# Binder edits at the surface of a bacterial cupin protein

The target is a bacterial protein containing a cupin type-2 domain. The site is formed mainly by strands and loops, with a small helical contribution, and is engaged here by a 90-residue minibinder.

Target sequence: MYFYTLSELEARQLFPGITARIASGQRVMVSVVDMQEGVSMEAHTHPHEQAGYVVSGEFEFEVGGVRRWLRPGDVYVIPSGVPHRVVQVRGQARAIDIFSPPREDYLPRRS

Starting binder sequence: SMSRAIARRIVNFMEDQEGPLSRELAQAIYRAARRAAERARREGKSATSLTYKTIIREALRRAERSGSLSEEDLEALRRQKEYLRNAPFF

Here is the predicted structure of the unmutated complex.
């Protein structure tokens, strides 16, 4: 399938106050992430390279120990293994995250 | 309060994954969030240090010491701790 309507994708809760709607190819995954106001999460790593684009709202993001407030239109790139965390969220925020390779833990199980 | 709001989000998240929590387990999560917030304030840490991981760890530590939760409730907390170790965060 090539085209996805966001409202038809299942909202999956990844973390308390954070949900994602996911569409994936074999080599690239798209995750549309919604964050509730005041969400804060601890730093984590993953081997997948991640890029992102802020659609709406604002959040403070820490990548490799560097903190920046991100606003609509801002982009970020997180190389493999670089620690990152959402420090806090102002209002409701939405971002589009791209992973390569796809996050296997975000995919439905295959029978 | 912020600690109560975060605890509510944690309870909602766990119920989405596993169905309704016992009152005892939900209350243990709220108490752990309050205690974690109190500790952060004593240590001069910002409110942003109050995270899902710190609250689950606090709840589990307290429950294991006191024996106050059923084995089923303790296992629910242990599953959350394991989820955090390998979590599919963004």
């Amino acid at each position: 399938m090539y085209f996805y309507t966001l409202s038809e994708l299942e909202a999956r809760q990844l973390f308390p106050g954070i949900t994602a709607r996911i569409a994936s190819g074999q080599r690239v995954m798209v995750s549309v992430v919604d964050m509730q106001e005041g969400v804060s999460m601890e730093a984590h790593t993953h081997p997948h390279e991640q890029a992102g684009y802020v659609v709406s709202g604002e959040f403070e993001f820490e990548v490799g120990g560097v903190r920046r407030w991100l606003r609509p239109g801002d982009v970020y790139v997180i190389p493999s293994g670089v620690p990152h965390r959402v420090v806090q969220v102002r209002g409701q925020a939405r971002a589009i995250d791209i992973f390569s390779p796809p996050r296997e833990d975000y995919l439905p199980r295959r029978s | 309060s912020m600690s109560r709001a975060i605890a509510r989000r944690i309870v909602n998240f766990m119920e989405d994954q596993e169905g309704p929590l016992s009152r005892e387990l939900a209350q243990a999560i709220y108490r752990a969030a309050r205690r974690a917030a109190e500790r952060a304030r004593r240590e001069g840490k910002s409110a942003t240090s109050l995270t899902y991981k710190t609250i689950i760890r606090e709840a589990l530590r307290r429950a294991e010491r006191s024996g106050s939760l059923s084995e089923e409730d303790l296992e629910a907390l242990r599953r959350q701790k394991e989820y955090l170790r390998n979590a599919p965060f963004f």

All structures and outcomes below come from computation, and none has been checked by experiment.

Initially, the binder's first helix lies against target Gln13 to Pro16, its central loop runs along target Ser40 to Glu42, and its C-terminal tail reaches target His44, His84 and Tyr106. Each step edits the binder and is compared with the reference, the best design so far. Edits are carried forward only where stated.

## Helices and C-terminal tail

Step 1 makes L84M in the fourth helix, where Leu84 only grazes target Glu42. The prediction is essentially unchanged. Met84 forms no stable contact, suggesting that neither hydrophobic side chain contributes much to the interface.

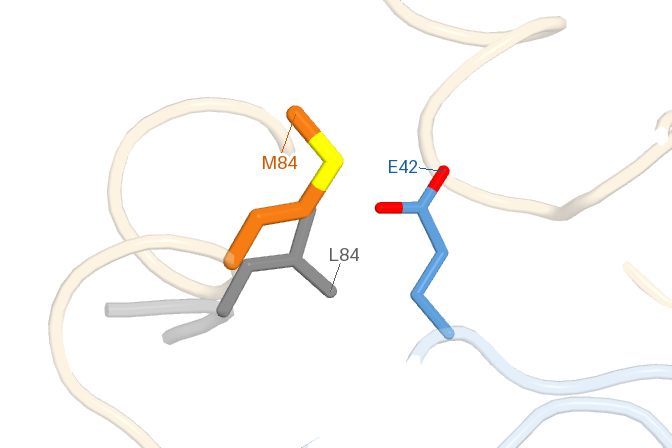
L84M beside target Glu42, with the old side chain in gray, the new one in orange and target residues in blue. The close-ups each come from a single predicted structure, whose polar contacts are dashed; the description keeps to bonds found in a majority of the models.

Step 2 replaces the same peripheral leucine with a polar ring, L84H. This edit is computed to be neutral. His84 brushes target Glu42 as leucine does, so the position appears to tolerate different chemistries.

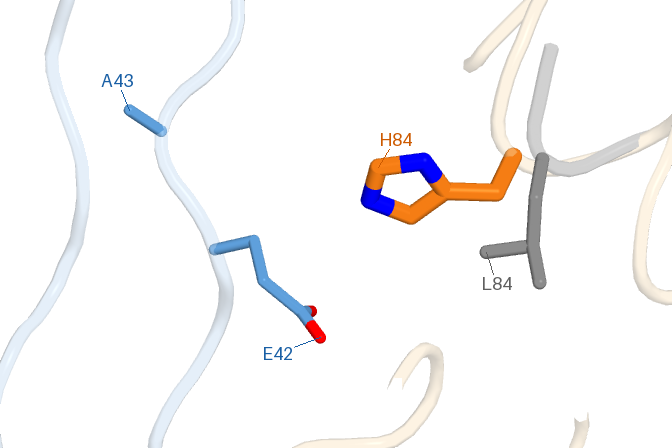
L84H near target Glu42 and Ala43.

Step 3, F13I/L84H, combines that histidine with an edit in the first helix, where Phe13 lies across target Gln13, Leu14, Phe15 and Pro16. The result is a large predicted loss, and the binder cannot be placed reliably. Because L84H alone is neutral, F13I is the likely cause: a smaller, branched side chain probably cannot cover the stretch spanned by the flat ring.

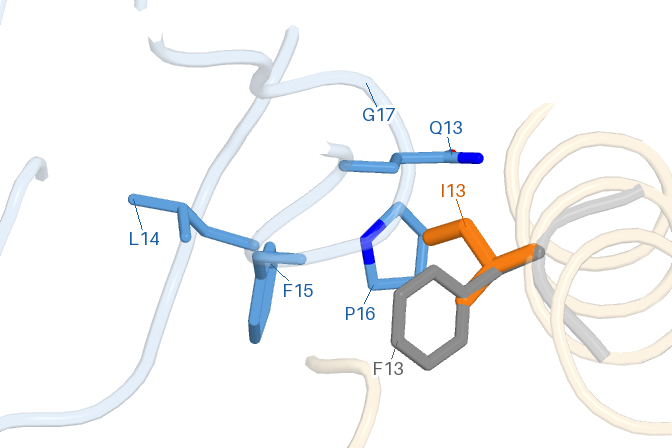
F13I, overlaid on the reference pose, with target Gln13 to Gly17.

Step 4 introduces F89I in the tail. Phe89 rests against target Phe15, Met41 and His44, while its backbone hydrogen-bonds to target Arg103 and Tyr106. The edit is computed to be unfavorable. The binding mode becomes uncertain, perhaps because isoleucine fits poorly into a space suited to a ring.

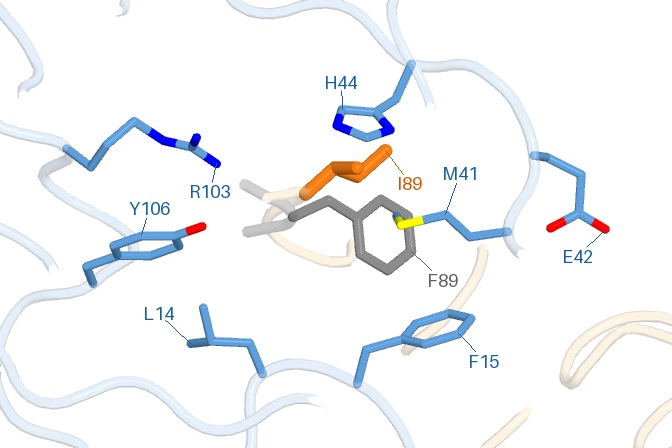
F89I among target Phe15, Met41, His44, Arg103 and Tyr106.

In step 5, F13V/A87D alters the ring covering target Gln13 to Pro16 and a tail alanine in marginal contact with target Asp105. A large loss is predicted, with no dependable pose. Valine may leave too much surface uncovered, and the new aspartate may repel target Asp105, but these effects cannot be separated.

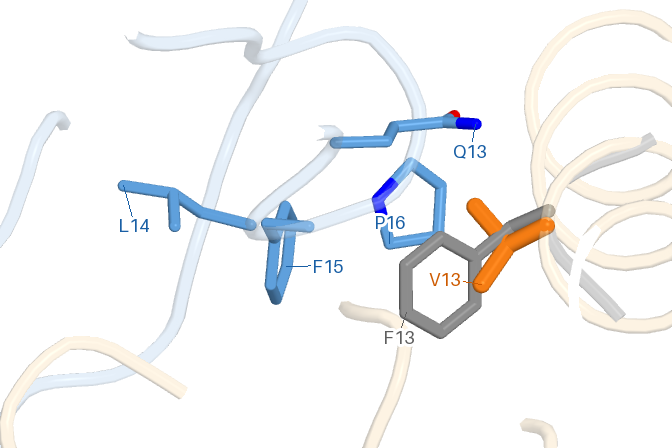
F13V, superimposed on the reference pose, with target Gln13 to Pro16.

Step 6 makes A5N/F89Y. Ala5, in the first helix, has no stable target contact, whereas Phe89 meets target Phe15, Met41 and His44. The pair gives a predicted gain and becomes the reference. Asn5 remains out of contact, and Tyr89 keeps the ring packing and the backbone bond to target Arg103. Binder Ala87 now meets target Phe15, although binder Pro88 leaves target Asp105 and positions 89 and 90 lose their backbone bonds to target Tyr106. Tyrosine plausibly suits this partly polar site by adding a hydroxyl to the same ring, but neither edit is tested alone.

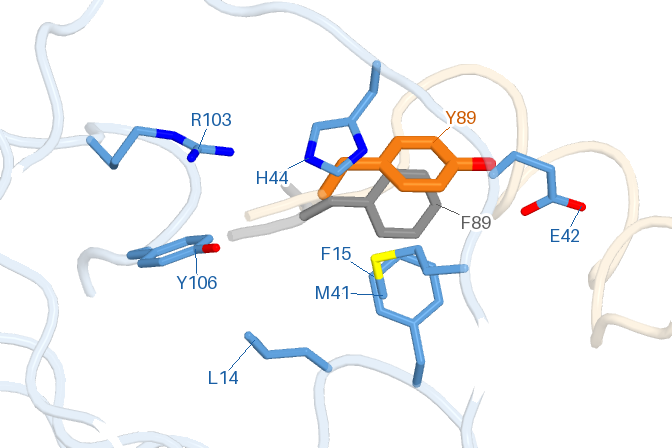
F89Y with target Phe15, Met41, Glu42, His44 and Arg103.

Step 7 changes the terminal residue, F90P. Phe90 nestles among target Ile18, Val33, Met35, Met41 and Val86, with backbone hydrogen bonds to target His44 and His84. The outcome is a predicted loss. Pro90 keeps those bonds but packs only against target Met41, and binder Ala87 loses target Phe15. In this background, the reduced hydrophobic contact apparently goes uncompensated.

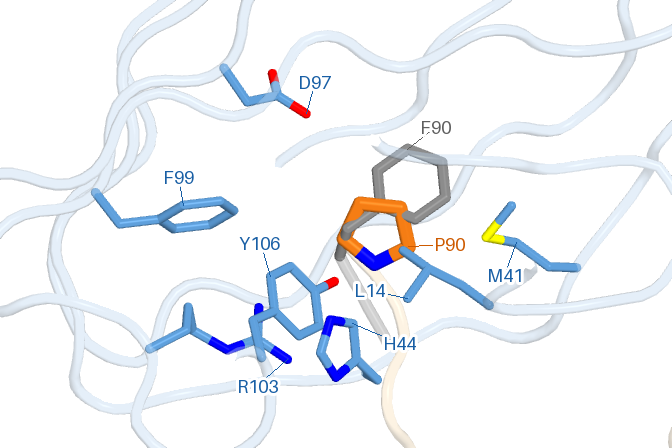
F90P with target Met41, His44, Asp97 and Tyr106.

Step 8 tests Y83W in the fourth helix, where Tyr83 hydrogen-bonds to the backbone of target Leu14. It is computed to be strongly unfavorable. Trp83 only skims that leucine, and the bond is gone. The tyrosine hydroxyl probably reaches the backbone with a geometry that the bulkier indole cannot reproduce.

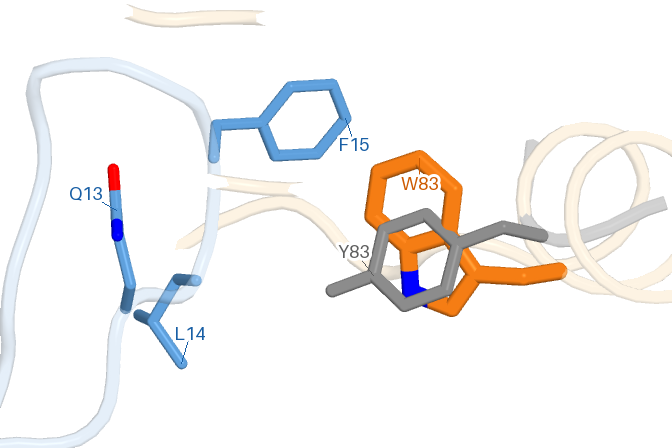
Y83W beside target Gln13, Leu14 and Phe15.

Step 9, I10Y/F13L, edits neighbors on one face of the first helix. Ile10 touches target Pro16, at the end of the stretch covered by Phe13. A large predicted loss follows, and the binder's placement is unresolved. Crowding by tyrosine, removal of the phenyl ring, or both could be responsible.

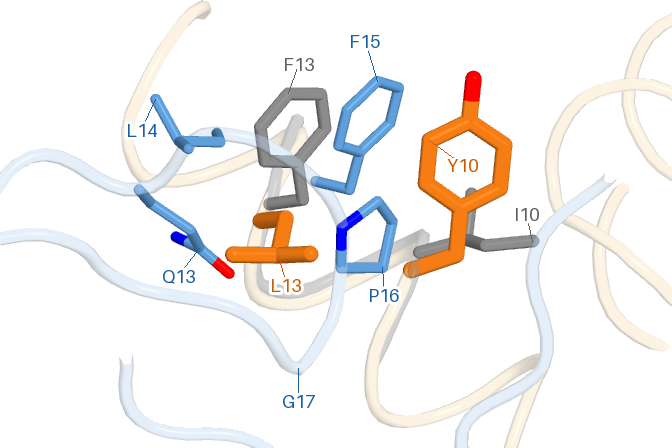
I10Y/F13L, overlaid on the reference pose, with target Gln13 to Gly17.

Step 10 applies L50T/Y89W. Leu50, in the central loop, lightly touches target Ser40, and Tyr89 sits against target Phe15, Met41 and His44. The combination is computed to be highly unfavorable and yields no trustworthy pose. Tryptophan may be too large for the tail's site, although a cost from threonine cannot be excluded.

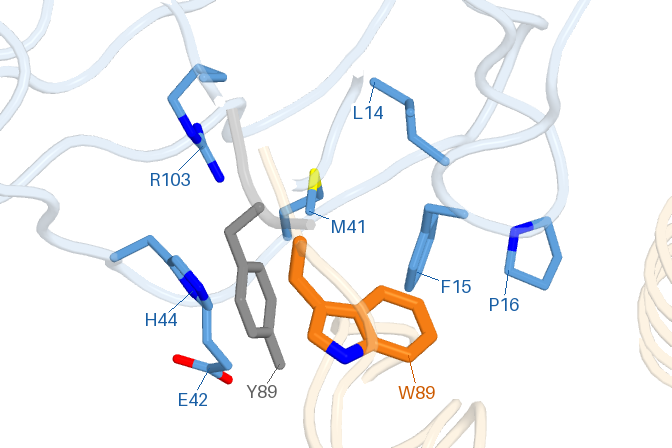
Y89W among target Phe15, Met41, His44 and Arg103.

In step 11, F13E/Y89L replaces two rings that both contact target Phe15, one from the first helix and one from the tail. The predicted loss is large, and the modelled arrangement is unreliable. A plausible reading is that aromatic packing disappears at both positions while glutamate brings a charge to a largely nonpolar patch.

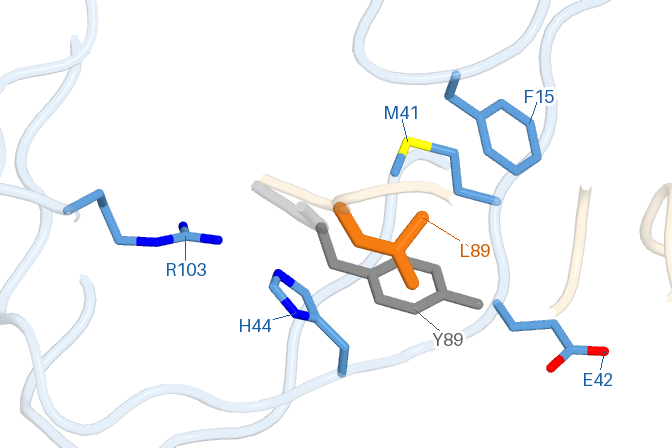
Y89L with target Phe15, Met41, Glu42, His44 and Arg103.

Step 12 makes R9N/F90P. Arg9, in the first helix, contacts target Pro16 and hydrogen-bonds to the backbone of target Glu37, while Phe90 occupies the hydrophobic cluster around target Ile18. This pair is computed to be favorable, and both edits enter the reference. Asn9 preserves the arginine's contacts and adds target Gly17. Pro90 meets target Ile18 and keeps the backbone bond to target His44. The backbone of binder Tyr89 also bonds to that histidine, while binder Thr48 loses its bond to target Ser40.

Since F90P alone is unfavorable against the same reference, the gain points to R9N, at least in the presence of proline. The short amide may fit closer to the target loops than the long, flexible arginine.

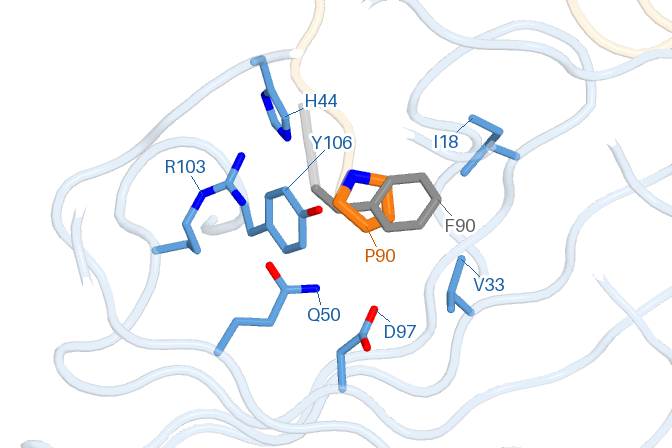
F90P with target Ile18, Val33, His44 and Gln50.

Step 13, R8K/N12T, concerns the margin of the first helix, where Arg8 grazes target Glu37 and Asn12 grazes target Gln13. A loss is predicted. Lys8 has no persistent contact, Thr12 remains marginal, and binder Tyr89 loses its backbone bond to target His44. The local contacts do not readily explain the result.

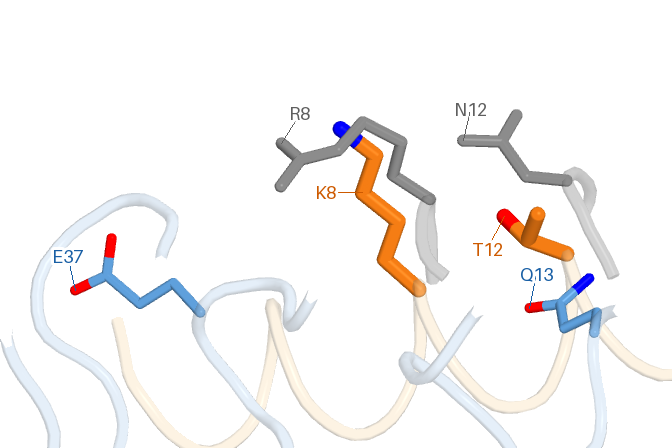
R8K/N12T near target Glu37 and Gln13.

## Central loop and following helices

Step 14 introduces K53R/I56R in the third helix, where neither residue holds a steady target contact in the reference. The outcome is a large predicted loss, without a well-defined pose. Existing contacts offer no explanation, though exchanging a hydrophobic isoleucine for arginine might disturb the binder's own packing.

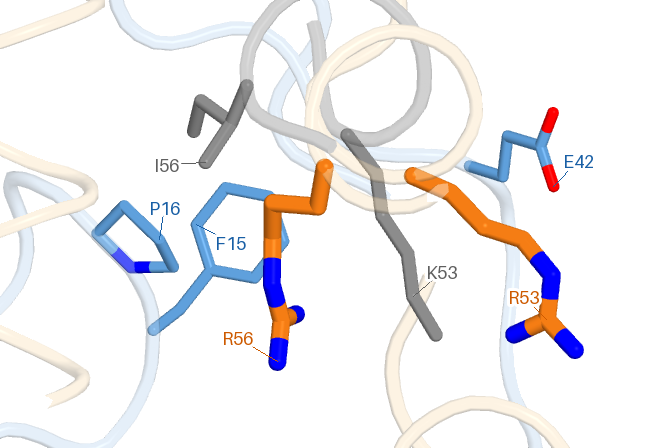
K53R/I56R with target Phe15, Pro16 and Glu42.

Step 15 makes L50V at a loop leucine that now lacks any stable target contact. The edit brings a predicted gain and is carried forward. The Val50 backbone hydrogen-bonds to target Ser40, and binder Thr51 gains packing against that serine, although binder Ala87 loses target Phe15. The β-branched valine may act indirectly, favoring an extended backbone that aligns with the target loop.

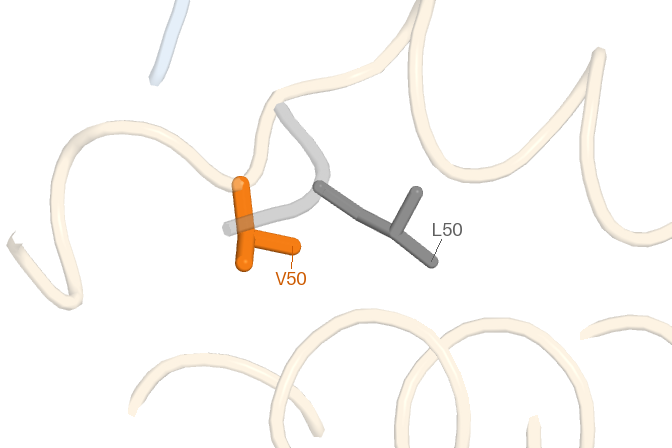
L50V, with no target residue near enough to be drawn.

Step 16 tests L84Y, with Leu84 now making no consistent contact with the target. Neither gain nor loss is evident in the prediction. Tyr84 also stays clear, consistent with a tolerant position, although binder Pro90 loses contact with target Met41.

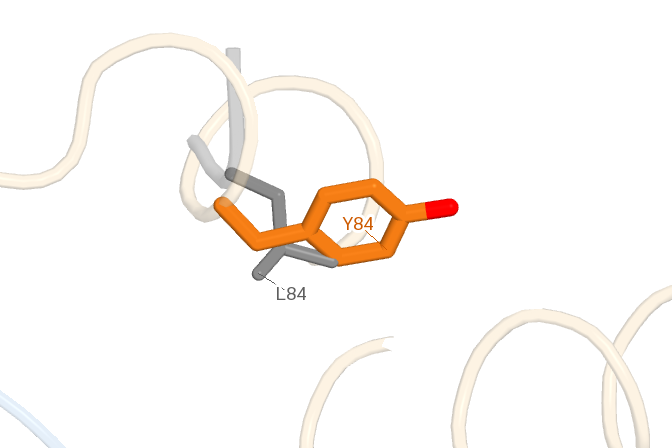
L84Y, with no target residue within drawing range.

Step 17 places T51Y in the central loop. Thr51 lies against target Ser40, Met41 and Glu42 and hydrogen-bonds to the glutamate. The edit is computed to be strongly unfavorable, leaving the binder's position in doubt. Tyrosine is probably too long to fit this close approach or to put its hydroxyl where threonine does.

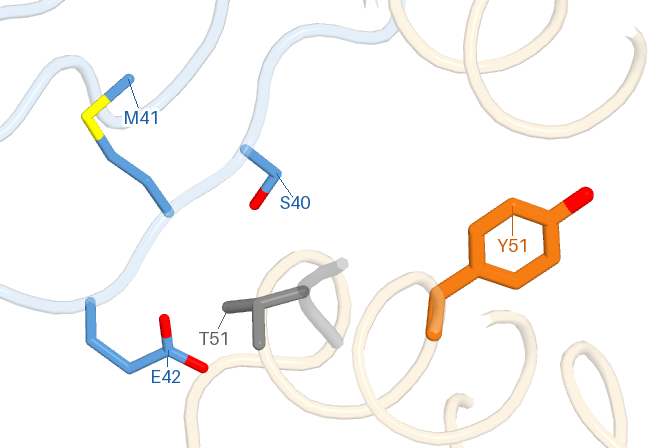
T51Y, superimposed on the reference pose, with target Ser40, Met41 and Glu42.

Step 18, T48H/T51H, changes that same threonine together with Thr48, which touches target Val87 and hydrogen-bonds to target Arg67 and, through its backbone, target Arg85. The result is a predicted loss. His48 gives up both bonds for one to target Gln88, while His51 still touches target Met41 and Glu42 but loses its hydrogen bond. Binder Tyr52 trades its backbone pairing with target Ser40 for other contacts, and the first helix loses some packing on target Leu14 and Pro16. The larger rings appear to shift the interface, though their individual roles are unresolved.

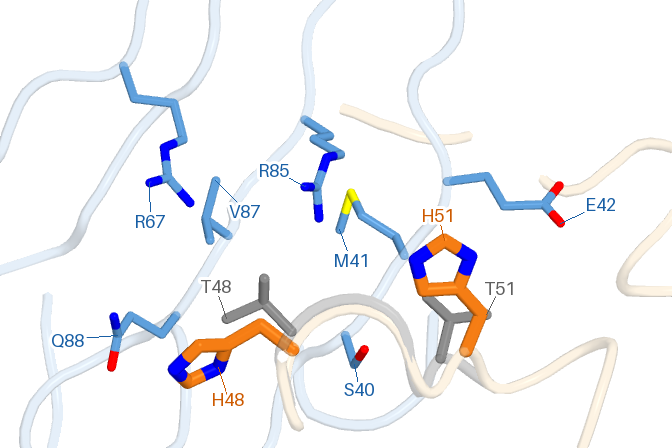
T48H/T51H with target Ser40 to Glu42, Arg67, Arg85, Val87 and Gln88.

## The whole interface

The best design is the reference from step 15, carrying A5N/R9N/L50V/F89Y/F90P. It shows a large predicted gain over the start, and its interface is modelled with confidence.

Final binder sequence: SMSRNIARNIVNFMEDQEGPLSRELAQAIYRAARRAAERARREGKSATSVTYKTIIREALRRAERSGSLSEEDLEALRRQKEYLRNAPYP

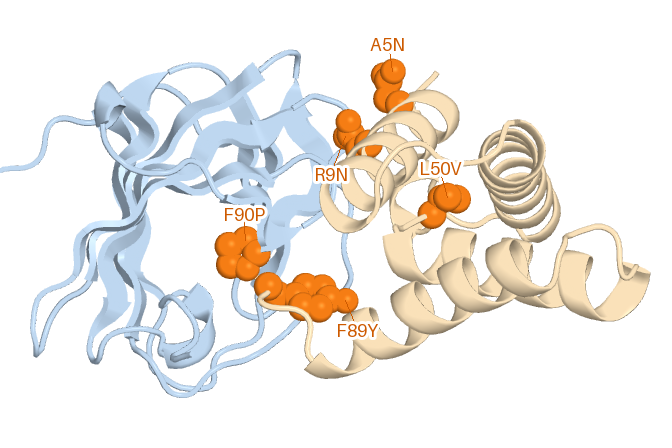
The final complex, with the target in pale blue, the binder in pale orange and side chains that differ from the start as orange spheres.

Along target Gln13 to Gly17, the predictions favor a binder with a phenyl ring at position 13, flanked by Ile10, and a tyrosine at 83 that can bond to the target backbone. Along target Ser40 to Glu42, they favor valine at 50 and a small, hydrogen-bonding threonine at 51, with Thr48 reaching the neighboring target strands. In the tail, they favor a six-membered aromatic ring at 89, tyrosine in the best design. Proline at 90 is favorable only in combination with the short, polar Asn9.

The predictions argue against bulky residues at binder position 51, tryptophan at 83, isoleucine at 89 and replacing Phe13 with aliphatic or acidic side chains. Leucine or tryptophan at 89, R8K/N12T and K53R/I56R also warrant caution, although that evidence comes only from paired edits. Position 84 accepts every side chain tried, without predicted benefit.